# Nanobody mutations against a Streptomyces discoidin domain

The target was a discoidin domain-containing protein from an unclassified Streptomyces.

Target sequence: MRPGGSSLTDEELTSAWSPAGDARSGEVVVESPQPVTFDRVVLQEDITRGQRVESFAVDVWDGTAWKTVVQAGTIGYKRIEHLSAPVTTSKVRLRVLGARANPHVAKLGLYKAS

Starting nanobody, numbered sequentially along the chain: QVQLQESGGGLVQPGGSLRLSCAASGDDFNRYDMGWYRQAPGHQRELVAVKNTNGFSLYTESVKGRFTISRDNARKMVYLQMNSLKPEDTAVYYCNAARGGRGAEFGLGGDYWGQGTQVTVSS

Here is the predicted structure of the unmutated complex.
Amino acid sequence: MRPGGSSLTDEELTSAWSPAGDARSGEVVVESPQPVTFDRVVLQEDITRGQRVESFAVDVWDGTAWKTVVQAGTIGYKRIEHLSAPVTTSKVRLRVLGARANPHVAKLGLYKAS
Amino acid sequence: QVQLQESGGGLVQPGGSLRLSCAASGDDFNRYDMGWYRQAPGHQRELVAVKNTNGFSLYTESVKGRFTISRDNARKMVYLQMNSLKPEDTAVYYCNAARGGRGAEFGLGGDYWGQGTQVTVSS
Repeated sequence: MRPGGSSLTDEELTSAWSPAGDARSGEVVVESPQPVTFDRVVLQEDITRGQRVESFAVDVWDGTAWKTVVQAGTIGYKRIEHLSAPVTTSKVRLRVLGARANPHVAKLGLYKAS
Repeated sequence: QVQLQESGGGLVQPGGSLRLSCAASGDDFNRYDMGWYRQAPGHQRELVAVKNTNGFSLYTESVKGRFTISRDNARKMVYLQMNSLKPEDTAVYYCNAARGGRGAEFGLGGDYWGQGTQVTVSS
């Protein structure tokens, strides 16, 4: 038995984040209740839809402005970006800057090596 | 297993507000990232907001500053406060539960969905 939204076409029921209106660029903002410290960002595209992201950036809010901490090309199945130094912030923004088709981001994670 | 039931949809004028509710039943509510997605006719379902198990919130840019997601773990409830509504917010809104990870991790979308609640913003 299938739950609601369990049609046989995954594209209509995708659970990944995608830019609205089939756009090839877009943004999503993460807010934390307390400042988070991280030194790596993990991203994954939805492997069932292939690799579509061609360019992305990750920004952090420094209290007055967004500061870019990652500028990179493709994501694919899994991309791990190591920052040159730990960053502490309460807001993080993922920007997909360009894609060959409407992209589907399945995972976004912020981590700090212990 | 998790079952989800949305409520609070309706017809509202531009600039108005609505509060959507999602009641969850089943095991381990505290282990799920809870989200709201929406789908307008002729469009794919899109993410609106997610509240993970550790209190982090994620918003799509088009609703940032206008919508607020919150959760009440004791009551197994998730809410979407929608302010400054626009005609482009018209859609069926779905509650979603995805198995959560650690810390600031988001699994975007999960296996459990509600049946949806209609929000119509008419000029």

Nothing was measured in a lab: all structures were computed, and each effect was judged from how a structure prediction model rated the interface.

## The CDR3 loop

The first variant combined N54L in CDR2 with A104Q and E105Y in CDR3, and was predicted to weaken binding. Q104 added packing on target V36 and a backbone hydrogen bond to target L110, while position 54 lost its faint contact with target P33. Y105 still packed on target K107 and Y111, but lacked the glutamate's salt bridge and hydrogen bond to them. Those polar losses may have outweighed the gains.

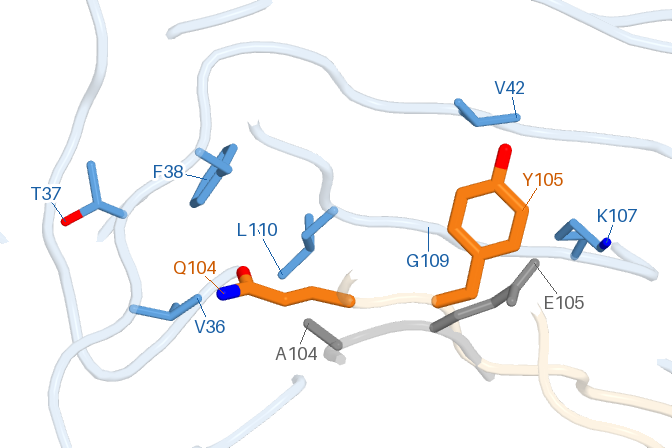
E105Y and A104Q near target V36, K107 and L110, with old side chains gray, new ones orange and target residues blue. These views use one predicted model apiece and draw its polar contacts as dashes; the description keeps to bonds found in a majority of the models.

With L108V, computed binding went down. The binder's L108 had packed on target A16, V105 and A106 and made backbone hydrogen bonds to A16 and A106. Valine only grazed the target, the pose shifted, and binder F106 lost its backbone bond to target L108. Leucine's reach and shape probably helped seat the whole loop.

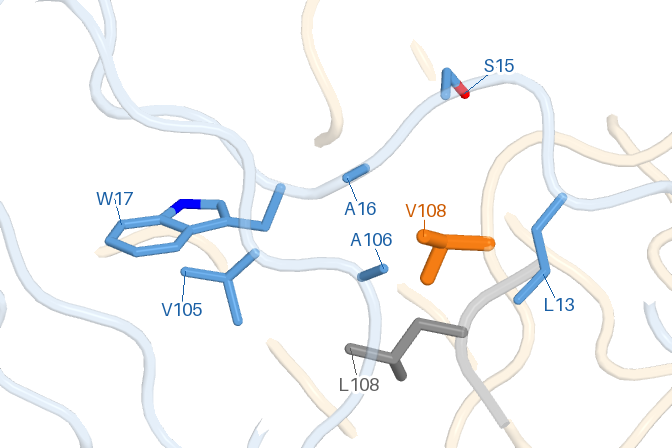
L108V beside target A16, V105 and A106.

A104L, E105D and G109S together were predicted to be harmful. D105 kept the salt bridge to target K107 and the hydrogen bond to target Y111, and L104 added target V36 to its contacts. S109 made little contact. Elsewhere, binder G110 gained a hydrogen bond to target S15, but binder L108 came off target A16 and framework E61 lost its backbone bond to target E27. No single cause stood out.

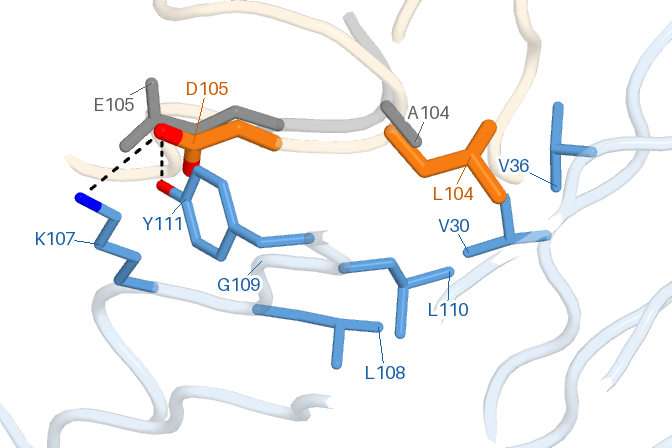
E105D and A104L near target V36, K107, L110 and Y111.

## The CDR2 strand

Predicted affinity decreased with L58V. The binder's leucine had rested on target V28 and V30, whereas the shorter valine reached only V30, and binder E61 lost its backbone bond to target E27. This hydrophobic patch seemed to need a side chain that spanned both valines.

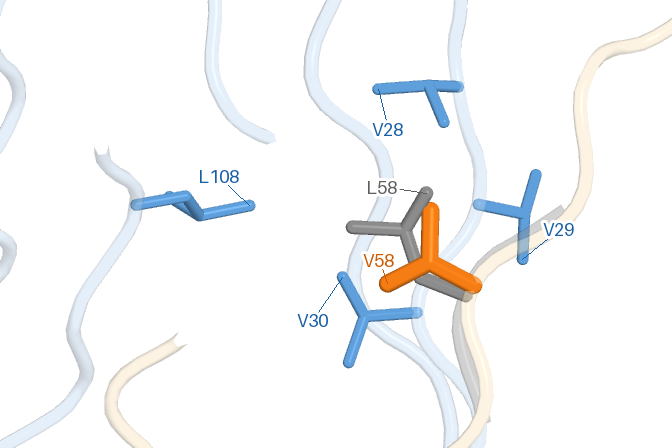
L58V facing target V28 and V30.

The combination of S57L, L58A and F106M was predicted to be damaging. Binder position 57 kept its backbone bond to target E31, an interaction that needs no particular side chain. However, A58 only brushed the target strand, and M106 lost the phenylalanine's packing on target V30. Withdrawing two hydrophobic groups from the same patch was a likely cause.

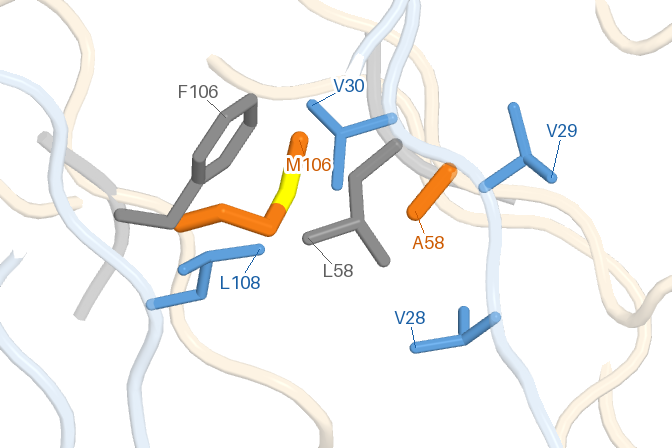
F106M and L58A around target V28, V29 and V30.

F56E, L58I and F106A were jointly predicted to weaken binding severely, and the model could not place the nanobody reliably. Binder F56 had packed on target S32 and V36, and binder L58 and F106 on target V30. The variant removed two aromatic rings and put a charge near a nonpolar surface, though the blame could not be divided.

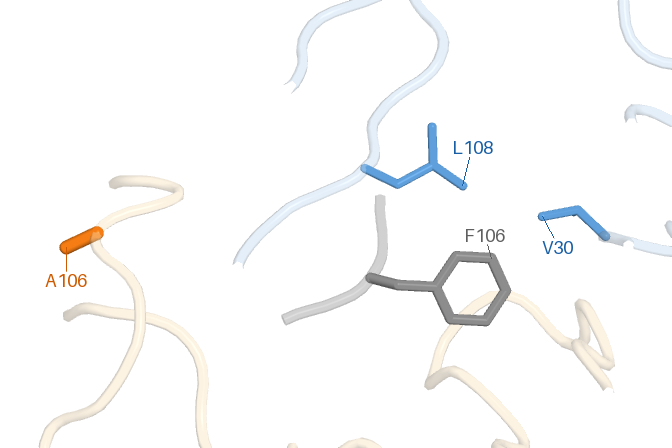
F106A near target V30 and L108, with the variant laid onto the baseline's pose.

For N54S, F56W and G110Q, computed binding went down. W56 covered more than the phenylalanine had, adding target V30, E31, P33 and L110. Binder S54 and Q110 barely met the target, much like the residues they replaced. The contacts did not explain the decline, and a broader footprint alone was evidently not enough.

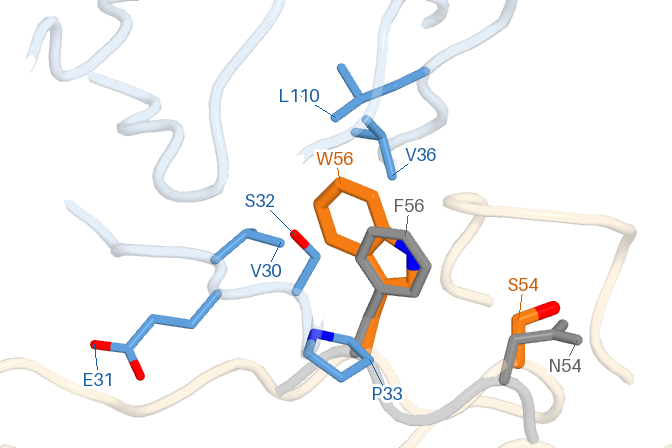
F56W and N54S near target S32, P33 and V36.

## CDR2 and CDR3 across the binding face

Y59L, G109N and D111K together were predicted to strengthen binding greatly, and this variant became the baseline. L59 kept the tyrosine's backbone bond to target V29 and its packing on target E31. N109 packed on target A106, and K111 came near target L13 and T14. Binder G110 and framework Y37 gained hydrogen bonds to target S15, although binder E61 lost its backbone bond and packing with target E27, and binder L108 its packing on target A16. Better anchoring at target S15 may have driven the gain, perhaps helped by swapping an acid for a base near the target's acidic D10, E11 and E12.

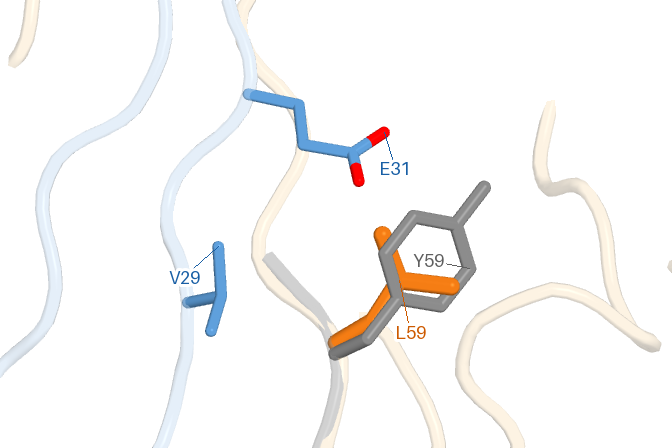
Y59L beside target V29 and E31.

On this baseline, predicted affinity decreased sharply with F56W, L108I and N109R. W56 again spread over more of the target. But I108 lost the backbone bonds to target A16 and A106, R109 lay on target S15 instead of A106, and the pose shifted. Binder G110 and W113 also lost backbone links to target S15 and L13. As with valine earlier, a beta-branched residue at binder position 108 may have unseated CDR3.

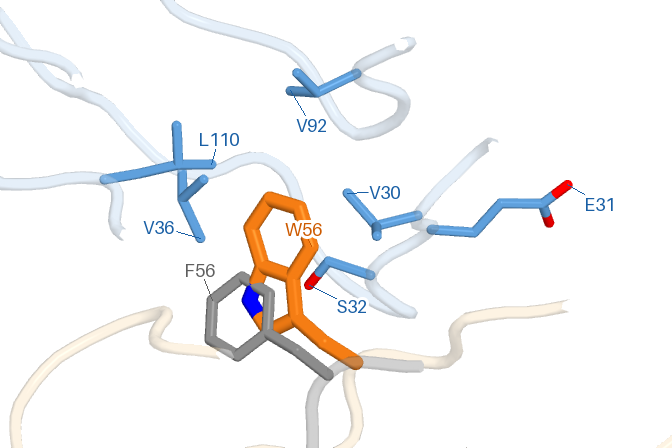
F56W among target V30, E31, S32, V36 and L110.

A variant carrying L59Y, A104R and E105L was predicted to be harmful. The restored Y59 made the same contacts as leucine. R104 left target L110 to hydrogen-bond with target S15, and L105 gave up the polar links to target K107 and Y111. In the shifted pose, binder F106 lost its backbone bond to target L108 and binder Y37 lost target S15, suggesting that CDR3 had slipped out of register.

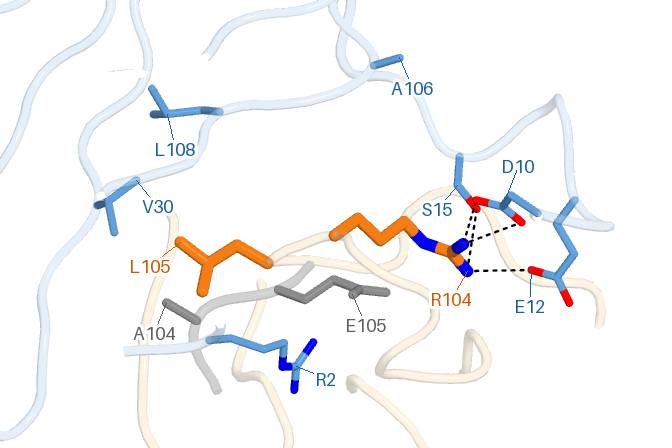
A104R and E105L near target S15, V30 and L108, with the baseline binder laid onto the variant's pose.

G110L alone sent computed binding far down. The binder's glycine had hydrogen-bonded to target S15 through its backbone, while leucine only skimmed target E12 through S15. Neighbouring binder residues L108, N109 and W113 each lost a contact too. Glycine probably allowed a close approach or a backbone shape that a large side chain hindered.

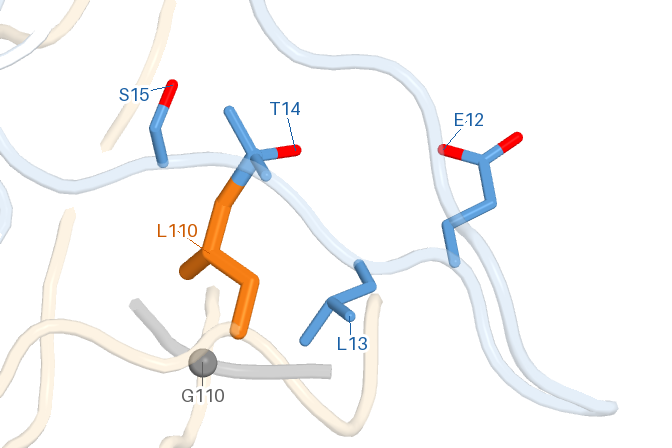
G110L beside target E12, L13, T14 and S15.

F106L was predicted to be very damaging. Leucine kept both the packing on target V30 and the backbone bond to target L108. Yet the pose shifted, binder Y37 and L108 lost hydrogen bonds to target S15, and binder L108 lost its bond to target A16. The aromatic ring may have held the loop in position for these more distant contacts.

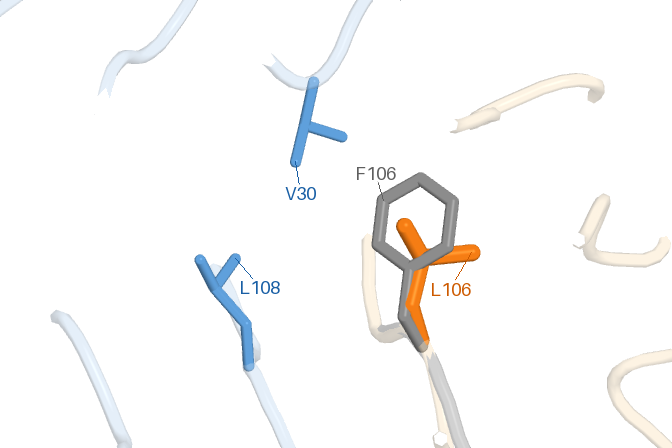
F106L next to target V30 and L108.

With K111E, predicted affinity decreased steeply and no dependable pose emerged. The binder's lysine had only lightly touched target L13 and T14, so lost packing explained little. Repulsion from the target's nearby acidic stretch was plausible and fitted the gain seen with the variant containing D111K. Still, the starting design had docked with aspartate here, so charge was probably not the whole explanation.

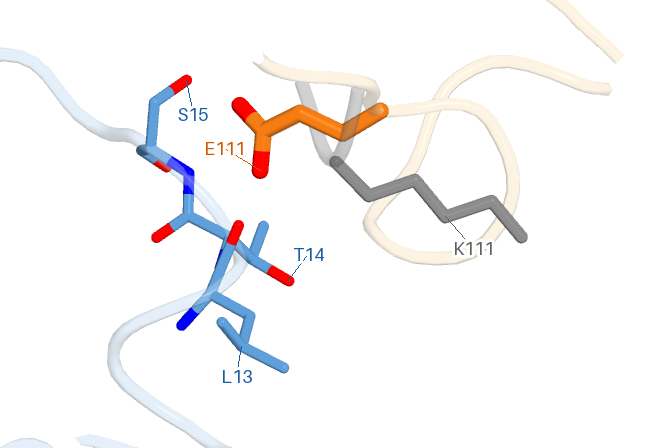
K111E near target L13, T14 and S15, with the variant laid onto the baseline's pose.

## CDR2 against target V28 to E31

L59V was predicted to weaken binding drastically, leaving the pose uncertain. Both leucine and tyrosine at this binder position had packed on target E31 while their backbone paired with target V29. Valine, shorter and branched close to the backbone, may have been unable to support that arrangement.

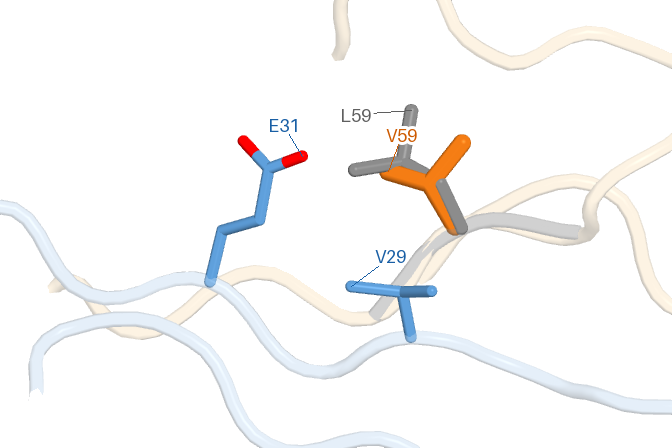
L59V near target V29 and E31.

Computed binding also went far down with L58Y, for which the model found no convincing placement. The binder's leucine had fitted against target V28 and V30, and a bulky ring with a hydroxyl probably did not. Alongside L58V, this suggested a site sensitive to both too little and too much bulk.

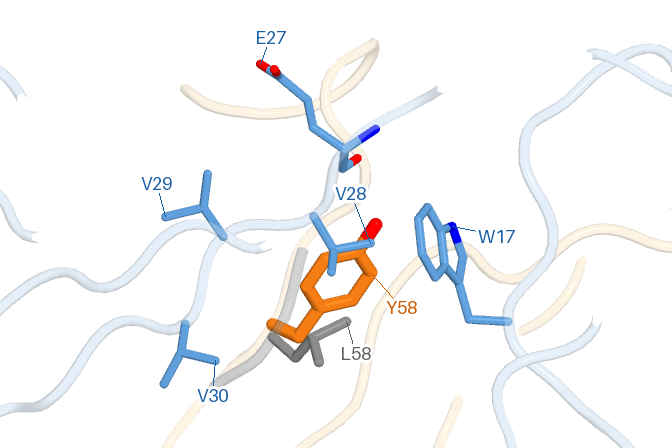
L58Y near target W17, V28 and V30, with the variant laid onto the baseline's pose.

## CDR3 near target S15 and the CDR2 edge

E105V, L108Y and N109Q were predicted to be highly damaging as a set. V105 traded the salt bridge with target K107 for packing on target V30 and L110, and took up a backbone bond to target L108. Binder Y108 and Q109 left target A106 and only grazed target T14 and S15. As the pose shifted, binder L59 lost its backbone bond to target V29 and framework L47 came off target W17, so the disruption reached well beyond CDR3.

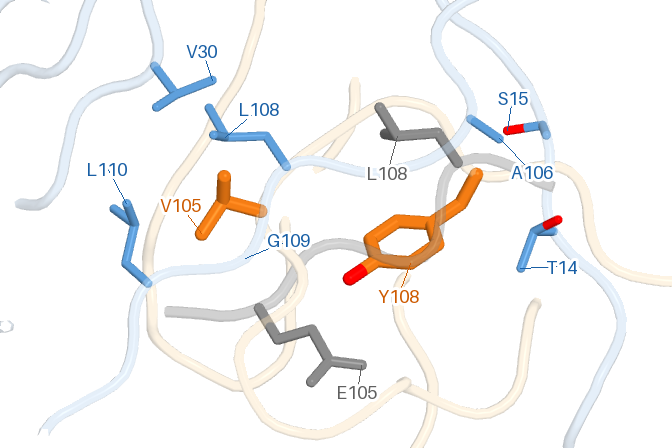
L108Y and E105V near target S15, V30, A106 and L110.

The mutations L58I, L108Y and N109R brought a large decrease in predicted affinity. I58 held target V30 but not V28. Y108 bonded to target S15 but lost target A16, V105 and A106. R109 found a salt bridge to target D46 and contacts with target E11 and E12, but the pose shifted and binder G110 and W113 lost backbone links to the target. The new charge pair apparently could not replace the original anchors.

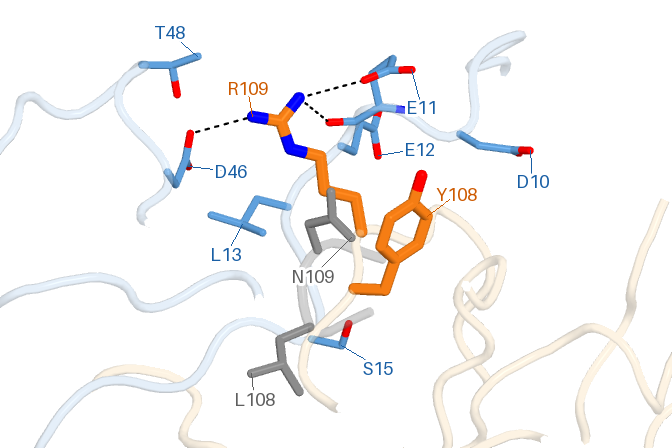
L108Y and N109R near target E11, E12, S15 and D46.

F56I was predicted to be advantageous and became the baseline. Isoleucine kept the packing on target S32 but no longer reached target V36, while binder E61 regained packing on target E27. The smaller side chain may have let CDR2 settle more comfortably, though the contacts did not clearly explain the gain.

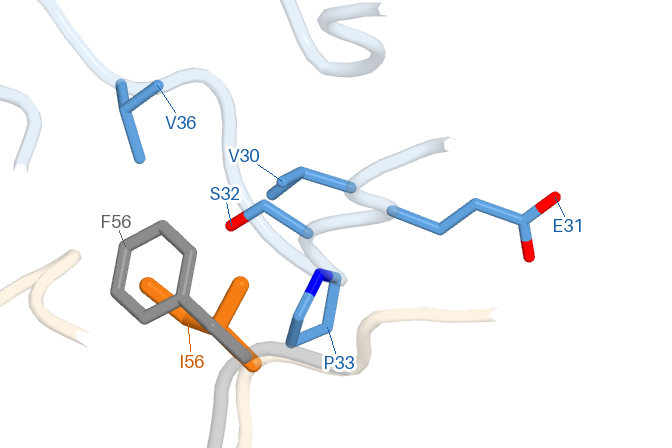
F56I near target S32, P33 and V36.

## What the predictions favored

The best design carried F56I, Y59L, G109N and D111K. It had a confident modelled interface and was predicted to bind far better than the starting nanobody.

Final sequence: QVQLQESGGGLVQPGGSLRLSCAASGDDFNRYDMGWYRQAPGHQRELVAVKNTNGISLLTESVKGRFTISRDNARKMVYLQMNSLKPEDTAVYYCNAARGGRGAEFGLNGKYWGQGTQVTVSS

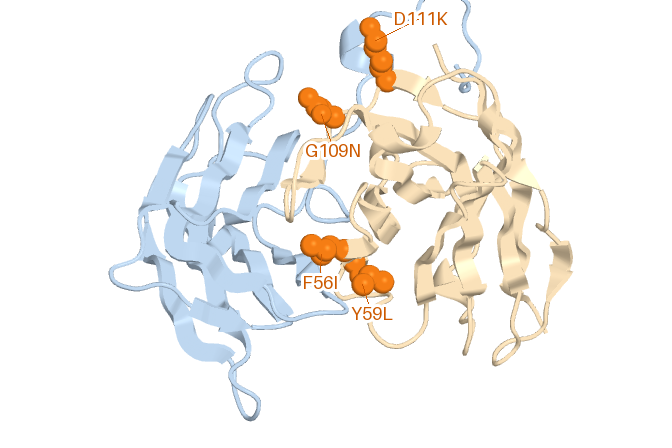
The whole final complex, with the target pale blue, the binder pale orange and side chains that differ from the start as orange spheres.

The predictions favored a binder that paired its backbone with two target strands. In CDR2, S57 and L59 bonded to target E31 and V29. In CDR3, A104, F106 and L108 bonded to target L110, L108 and A106. The hydrophobic side chains along these segments needed particular shapes: leucine at binder positions 58, 59 and 108, phenylalanine at 106 over target V30, and the compact isoleucine at 56. Binder E105 supplied an acid for target K107 and Y111, although its contribution was never isolated.

A further anchor lay around target L13 to A16, held by the binder's Y37, L108, G110 and W113. Here the predictions favored glycine at binder position 110 and lysine over glutamate at 111, with N109 resting on target A106.

They disfavored valine at binder positions 58, 59 or 108, tyrosine at 58, loss of the ring at 106 and bulk at 110. Variants that added contacts through tryptophan at 56 or arginine at 104 or 109 all fared worse, albeit alongside other mutations. Preserving the backbone pairing and its close-fitting side chains appeared to matter more than enlarging the interface.